Client: The target is a bacterial HEPN domain-containing protein: MSKPELDNLVKIKKLKDEPPSRSEYDGMLSAAKTRLRDAQNEDLDSDSQFDLAYGAAHRLAAATLRREGYRSEDRITVFQTLVHTVGTDKADIQIFIRAHNERNLAEYEGRTEIDGELLAEVIRCTKTLEANVAKLAPPPEKEKS

The starting antibody Fv, numbered sequentially along its heavy chain (HC) and light chain (LC), is: VH: QVQLQESGPGLVKPSETLSLTCTVSGFSLSESAIHWVRQAPGKGLEWLGVISHGGGTEYNTPFTSRLTISVDTSKNQFSLKLSSVTAADTAVYYCARSKGNGMDHWGQGTLVTVSS VL: EIVLTQSPDFQSVTPKEKVTITCRASQSGPFVIHWYQQKPDQSPKLLIKHLTTLQSGIPSRFSGSGSGTDFTLTINSLEAEDAATYYCQQELLTSYTFGQGTKLEIK

The two are predicted to dock like this:
């Protein structure tokens, strides 16, 4: 349980408190599963595969925050908090941050060639993250008071 | 239009408390955090701490026993107090804003000299 | 605790040259790197955040790159106005650390 570390981030406005929702959580996991499956379709161009893999990773990471009762609008913060929510390996978090930076470069500077090694690493790290999230108890169907 | 302005006495005696104010305008306090950063003469930047509009703080570890950062939202003012100062605390003190990540707007800084 | 070590501490440079400043972290980690410019007698100015994102109003001759423990700020064709001290800074949740700075002077 890493609640104190996450509460410290609320104190400095890197996170917001927000009660979890089982239906939202289940939806986020389902959407991530679909995206991760489609990202592994080698018939797609590498840019499409990358967008799907990155999108799956972000949804999984955000779902772990939502499971704990937090939210962030900053995707870097969402990935960094994986150390406190899931205990994701720091090297894997570095891959997610690198993927975020590459996505931003593509948006601002036009199309850039996706590094095939980065794409493979993002898919691998996202599959690991999905497996670890699946081990977590989902939030309850109803809020407890 | 974003503005930050540091103010306070330029001279502080050893062992006393250094007290500074940062007055801000031109941005939403509720979406921002204010950092304090100092720079000793001829030296690099040293991060001291951060405070949100709601008063939540984080301090750089070496300063946790001596540093207090606070906010008065009715005056758009952020304050820094550093107790038990020595000559090593002589520096230009900056306040800076972040909105999410990175310190994107800085005050002009104020020099504080610690001397008898 | 992450320590950032910049290289070089000081460099005398000629206009139009490509300039590279390095920032080395004491260990790898899921932090991000920002770069700041501080001209003489001025406050620092954010140039690049999140390793590669150029801030509004910053000339395109500036770029950032790197991974793991080694990060670089590149000035592709130096201008006289780029004479300044440059700082890297790591950000990881509640942790903020500056490098010691690299001073560039024009020959």
């Amino acid at each position: 349980m890493s609640k104190p570390e996450l509460d410290n981030l609320v104190k400095i406005k890197k996170l917001k408190d927000e009660p979890p929702s089982r239906s939202e959580y289940d939806g986020m996991l389902s959407a991530a599963k679909t995206r991760l499956r489609d990202a592994q379709n080698e018939d797609l161009d590498s840019d499409s595969q990358f967008d799907l893999a990155y999108g799956a990773a972000h949804r999984l990471a955000a779902a772990t925050l939502r499971r704990e009762g937090y939210r962030s609008e900053d995707r870097i913060t969402v990935f960094q908090t994986l150390v406190h929510t899931v205990g994701t390996d720091k090297a894997d978090i570095q891959i997610f941050i690198r993927a975020h930076n590459e996505r931003n470069l593509a948006e601002y500077e036009g199309r850039t060639e996706i590094d095939g090694e980065l794409l493979a690493e993002v898919i691998r790290c996202t599959k690991t993250l999905e497996a670890n999230v699946a081990k977590l108890a989902p939030p309850p169907e109803k809020e407890k008071s | 239009q974003v503005q930050l302005q540091e103010s306070g006495p330029g001279l502080v005696k050893p062992s006393e408390t250094l007290s500074l104010t940062c007055t801000v305008s031109g941005f939403s306090l509720s979406e921002s955090a204010i950092h304090w950063v100092r720079q000793a003469p001829g030296k690099g930047l040293e991060w001291l701490g951060v405070i949100s509009h709601g008063g939540g703080t984080e301090y750089n570890t070496p300063f946790t026993s001596r540093l207090t950062i606070s906010v008065d939202t009715s005056k758009n003012q952020f304050s820094l107090k550093l107790s038990s100062v020595t000559a090593a605390d002589t520096a230009v003190y900056y306040c800076a804003r972040s909105k999410g990540n990175g310190m994107d707007h800085w005050g002009q800084g104020t020099l504080v000299t610690v001397s008898s | 605790e992450i320590v950032l070590t910049q290289s070089p501490d000081f460099q005398s440079v000629t206009p139009k040259e490509k300039v590279t400043i390095t920032c080395r972290a004491s260990q790898s980690g899921p932090f991000v790197i920002h770069w700041y410019q501080q001209k003489p007698d001025q406050s620092p100015k954010l140039l690049i955040k999140h390793l590669t994102t150029l801030q509004s109003g910053i000339p395109s001759r500036f770029s950032g790159s790197g991974s793991g423990t080694d990060f670089t700020l590149t000035i592709n064709s130096l201008e006289a106005e780029d004479a300044a001290t440059y700082y890297c800074q790591q950000e990881l949740l509640t942790s903020y650390t500056f490098g010691q700075g690299t001073k560039l002077e024009i020959k």

Consultant: The structures and binding changes discussed here are computational predictions, not experimental observations.

Client: The first trial is LC L92S, in CDR-L3. What happens?

Consultant: LC L92 rests against target Q80. With serine there, the design is predicted to bind far worse. No reliable binding arrangement emerges, so there are no new contacts to read. Plausibly, a small polar side chain cannot replace the packing surface of leucine. The starting sequence remains the working design.

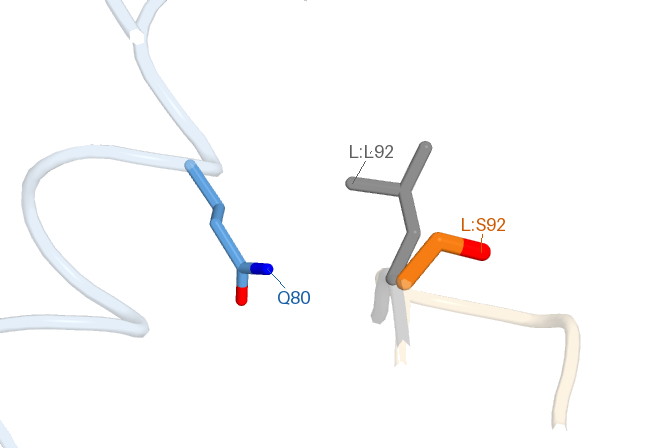
LC L92S beside target Q80, with the old side chain in gray, the new one in orange and the target in blue. Here and below, any dashes link polar atoms that lie close in one sampled model; the text goes by what most predictions agree on, which may be fewer bonds.

Client: What about LC Y96A, in the same loop?

Consultant: The tyrosine only grazes target I12 and K14. Replacing it is predicted to diminish binding. Alanine makes no lasting contact, and HC E58 loses its packing against target I12, although HC G100 and HC N101 gain hydrogen bonds to target K14. The ring may help position neighboring residues, so the working design keeps it.

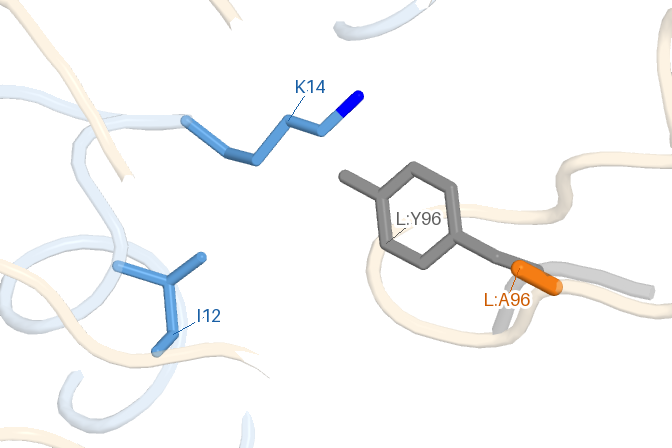
LC Y96A with target I12 and K14.

Client: How does HC H53D fare?

Consultant: This CDR-H2 histidine has no consistent contact with the target. The modelled interface improves with aspartate, which forms a salt bridge to target K13. The backbone of HC S30 also gains a hydrogen bond to that lysine. The likely benefit is a negative charge placed within reach of a positive one. HC H53D enters the working design.

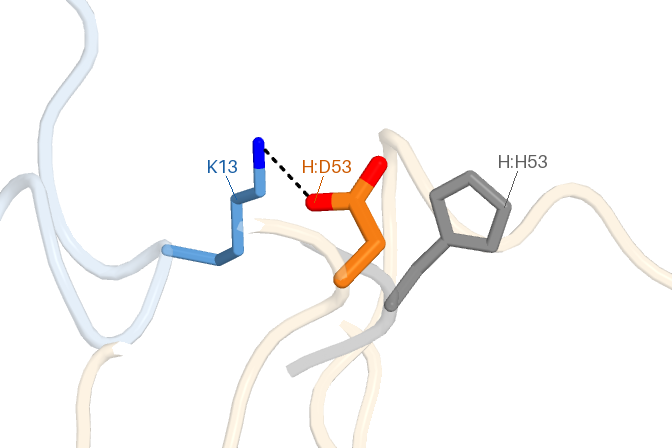
HC H53D with target K13.

Client: And HC N101Q, in CDR-H3?

Consultant: In the working design, the asparagine just brushes target K14, D74 and T77. The substitution is computed to be favorable. Glutamine hydrogen-bonds to target D74 and T77 and lies against I76, while LC H50 regains a backbone hydrogen bond to the target's own N101. An extra methylene probably lets the same amide group reach its partners more easily. This substitution is carried forward too.

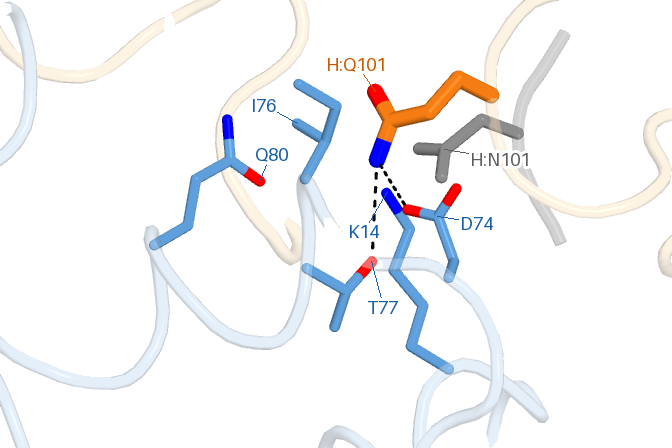
HC N101Q among target K14, D74, I76, T77 and Q80.

Client: What comes of pairing HC S52I with LC P30R?

Consultant: HC S52, in CDR-H2, hydrogen-bonds to the backbone of target K11 and touches I12 and K13. LC P30, in CDR-L1, sits against target K90 and I93 and makes a backbone hydrogen bond to Q80. The pair is predicted to diminish binding sharply, and the complex cannot be placed with confidence. Isoleucine might crowd a tight spot, or arginine might be repelled by target K90, but this trial cannot separate their effects. Neither is kept.

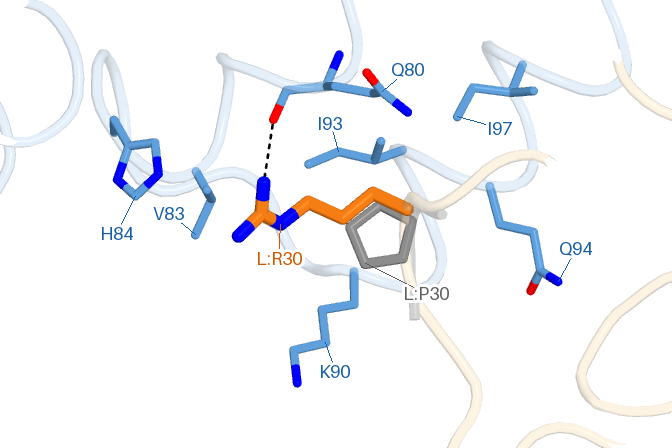
LC P30R with target Q80, V83, H84, K90, I93, Q94 and I97.

Client: How about LC F31H together with LC E91L?

Consultant: LC F31, in CDR-L1, has only a glancing contact with target Q80. LC E91, in CDR-L3, forms a salt bridge with target K14 and a backbone hydrogen bond to Q80. Here the modelled interface deteriorates greatly. Histidine still only skims Q80, and leucine preserves the backbone bond but cannot form the salt bridge. HC Q101 also loses its contacts with target D74, I76 and T77, although LC L51 gains packing against target N101. Losing the charge pair is a plausible cause, but the histidine may contribute. The working design is unchanged.

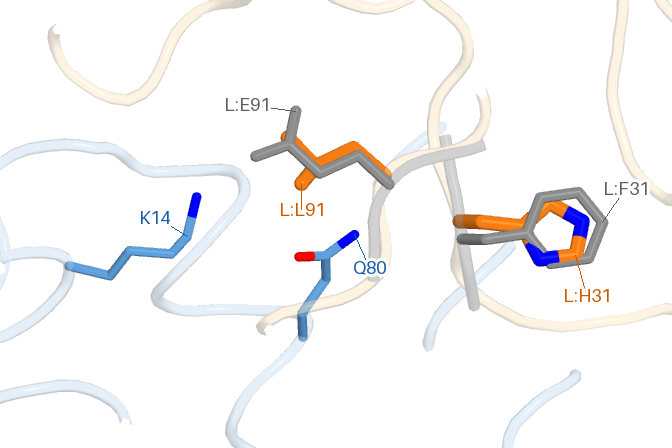
LC E91L and LC F31H with target K14 and Q80.

Client: What happens when HC S52G is combined with LC V32T?

Consultant: HC S52 has its hydrogen bond to the target K11 backbone and its contacts with I12 and K13, while LC V32, in CDR-L1, leans on target I76 and I97. This variant is predicted to bind better. Glycine only lightly touches the serine's former partners, and threonine retains the I76 contact. Elsewhere, HC A33 settles against target K13, and LC H50 gains packing and a hydrogen bond with target D74. In exchange, HC Q101 lets go of target D74 and I76, and LC H50 loses its backbone bond to target N101.

Removing the serine side chain may let the loops seat differently, which would also fit the poor result for the pair containing bulky HC I52. Still, neither substitution can be credited alone. Both join the working design.

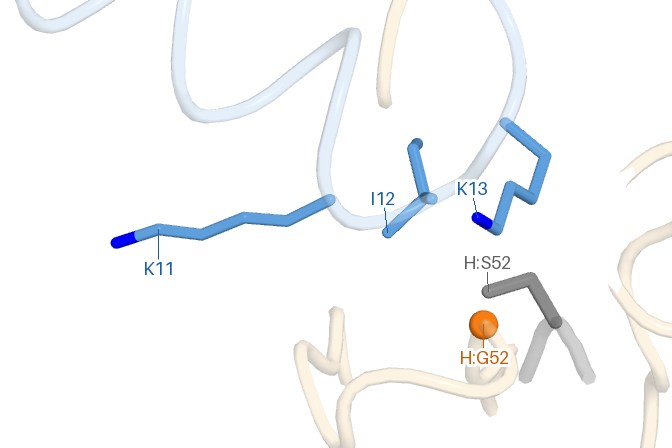
HC S52G with target K11, I12 and K13.

Client: What does LC E91D do?

Consultant: The glutamate lies against target K14, forms a salt bridge with it, and bonds through its backbone to Q80. Predicted binding is about the same with aspartate. The salt bridge and backbone bond survive, and LC Y96 gains packing against target K14. Taken with the leucine variant, this suggests that charge matters more than length here. The working design retains glutamate.

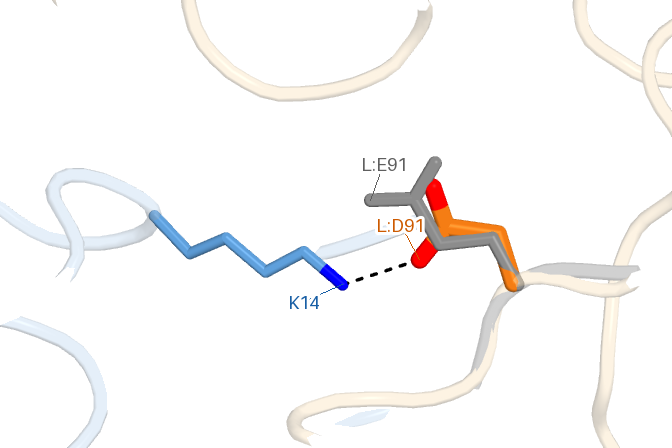
LC E91D with target K14.

Client: And HC G54E, in CDR-H2?

Consultant: The glycine makes no persistent target contact. The substitution is computed to be roughly neutral and is not adopted. Glutamate only grazes target K13, which already pairs with HC D53. Simply adding an acid near a lysine is apparently not enough.

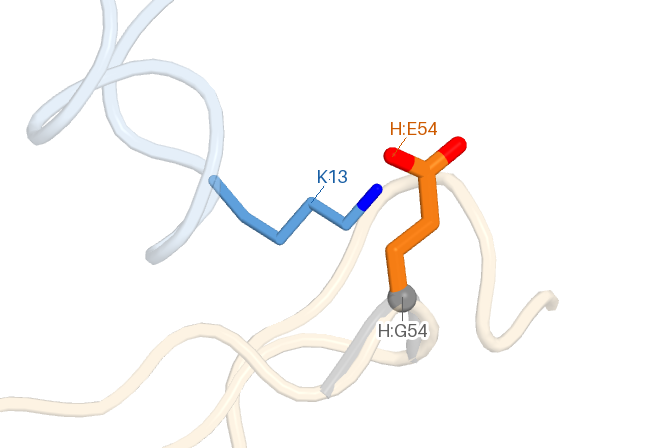
HC G54E with target K13.

Client: How does LC G29T compare?

Consultant: This CDR-L1 glycine is in marginal contact with target Q94. The threonine variant is predicted to bind about equally well. Its backbone hydrogen-bonds to Q94, and LC S28 gains a hydrogen bond to the same residue. These may merely replace bonds to water, leaving little net gain. Glycine stays.

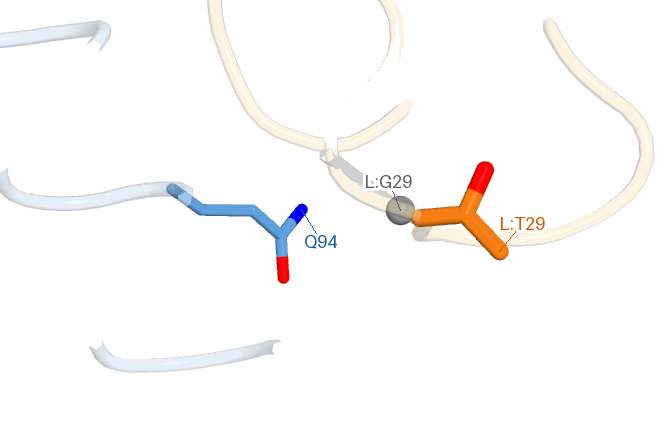
LC G29T with target Q94.

Client: What about HC E31Y, in CDR-H1?

Consultant: The glutamate forms a salt bridge with target K16. With tyrosine, the modelled interface neither improves nor deteriorates appreciably. The ring rests against K16, while LC L93 loses its contact with target T81. Packing along the lysine's hydrocarbon chain may compensate for the lost charge pair. The substitution is not carried forward.

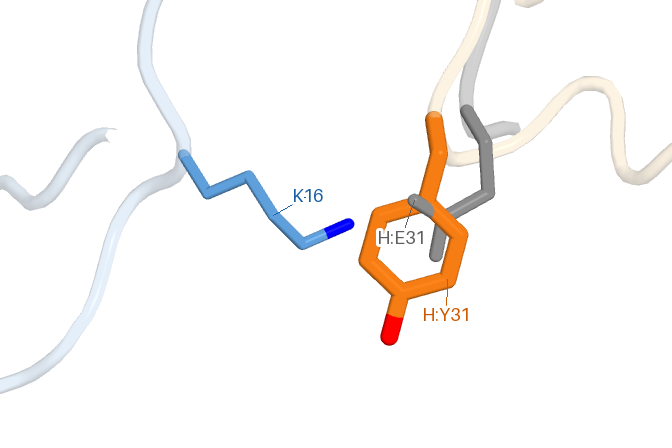
HC E31Y with target K16.

Client: What is the effect of HC G56S?

Consultant: This CDR-H2 glycine lightly touches target K11 and I12. Serine is predicted to leave binding essentially unchanged. It sits against K11, but the added contact is presumably too modest to matter, and the working design keeps glycine.

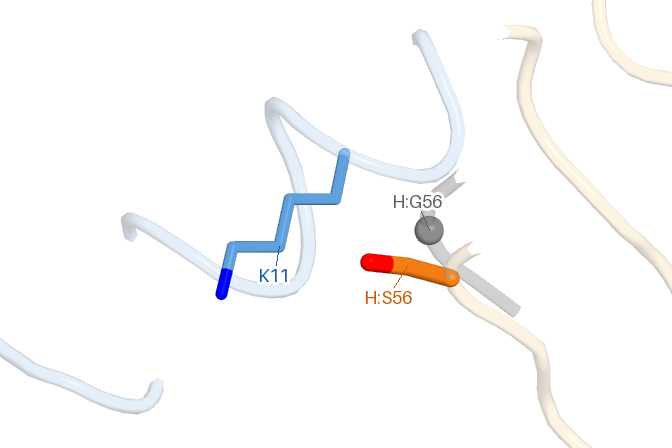
HC G56S with target K11.

Client: And HC E31D with LC P30T?

Consultant: HC E31 pairs with target K16, while LC P30 contacts target K90 and I93 and bonds through its backbone to Q80. Together, the substitutions are computed to make little difference. Threonine preserves the proline's contacts, the shorter aspartate scarcely reaches K16, and LC L93 loses touch with target T81. As in the tyrosine trial, the K16 salt bridge appears dispensable. Neither substitution is kept.

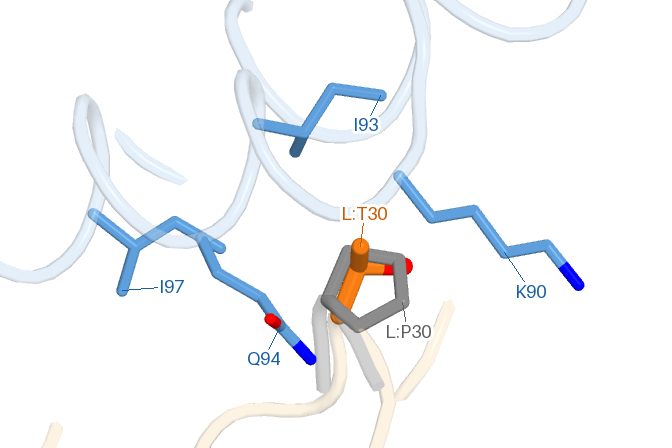
LC P30T with target K90, I93, Q94 and I97.

Client: How does HC T57V turn out?

Consultant: This CDR-H2 threonine only skims target I12. Predicted binding holds about level with valine, which touches I12 just as faintly. Exchanging a hydroxyl for a methyl probably matters little with so slight a contact. Threonine stays.

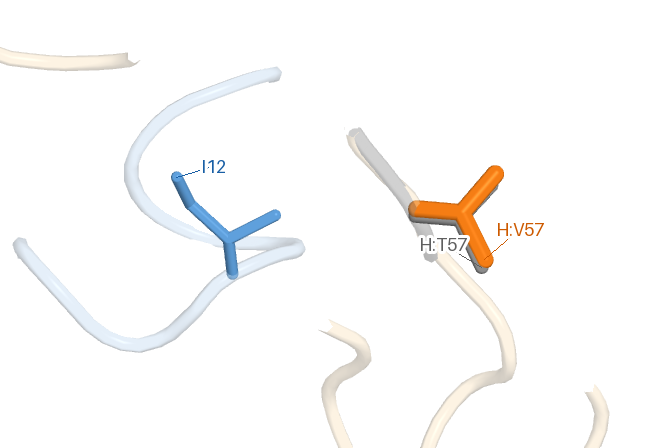
HC T57V with target I12.

Client: Which design is best overall?

Consultant: It is the working design carrying HC S52G, HC H53D, HC N101Q and LC V32T. It is predicted to bind far better than the start, and its interface is modelled with confidence. Its sequence is: VH: QVQLQESGPGLVKPSETLSLTCTVSGFSLSESAIHWVRQAPGKGLEWLGVIGDGGGTEYNTPFTSRLTISVDTSKNQFSLKLSSVTAADTAVYYCARSKGQGMDHWGQGTLVTVSS VL: EIVLTQSPDFQSVTPKEKVTITCRASQSGPFTIHWYQQKPDQSPKLLIKHLTTLQSGIPSRFSGSGSGTDFTLTINSLEAEDAATYYCQQELLTSYTFGQGTKLEIK

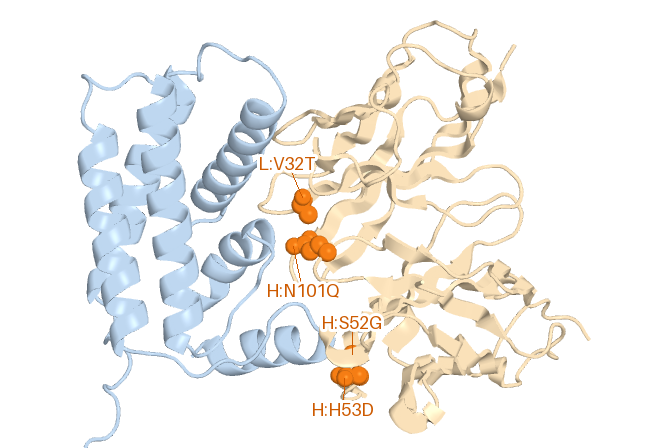
The whole final complex, with the target in pale blue, the binder in pale orange and the side chains that differ from the start as orange spheres.

Client: What does this target want from a binder?

Consultant: The predictions favor well-placed acids facing the target's lysine-rich loop: aspartate at HC 53 for K13, and glutamate or aspartate at LC 91 for K14. They also favor the reach of glutamine at HC 101, which in the final design lies against target K14 and hydrogen-bonds to T77 and Q80.

In CDR-L3, they favor keeping large side chains, with LC L92 against target Q80 and LC Y96, which ends up hydrogen-bonded to target K14. LC L93 covers target L9, Q80 and T81, and HC V50 and HC E58 contact target I12, though no trial tests those positions. Glycine at HC 52 and threonine at LC 32 are favored as a pair, whereas HC 31, 54, 56 and 57 and LC 29 tolerate the substitutions tried without clear gain.

The predictions argue against shrinking LC L92 or LC Y96, against combining a bulky HC 52 with arginine at LC 30, and against removing the LC 91 acid alongside LC F31H.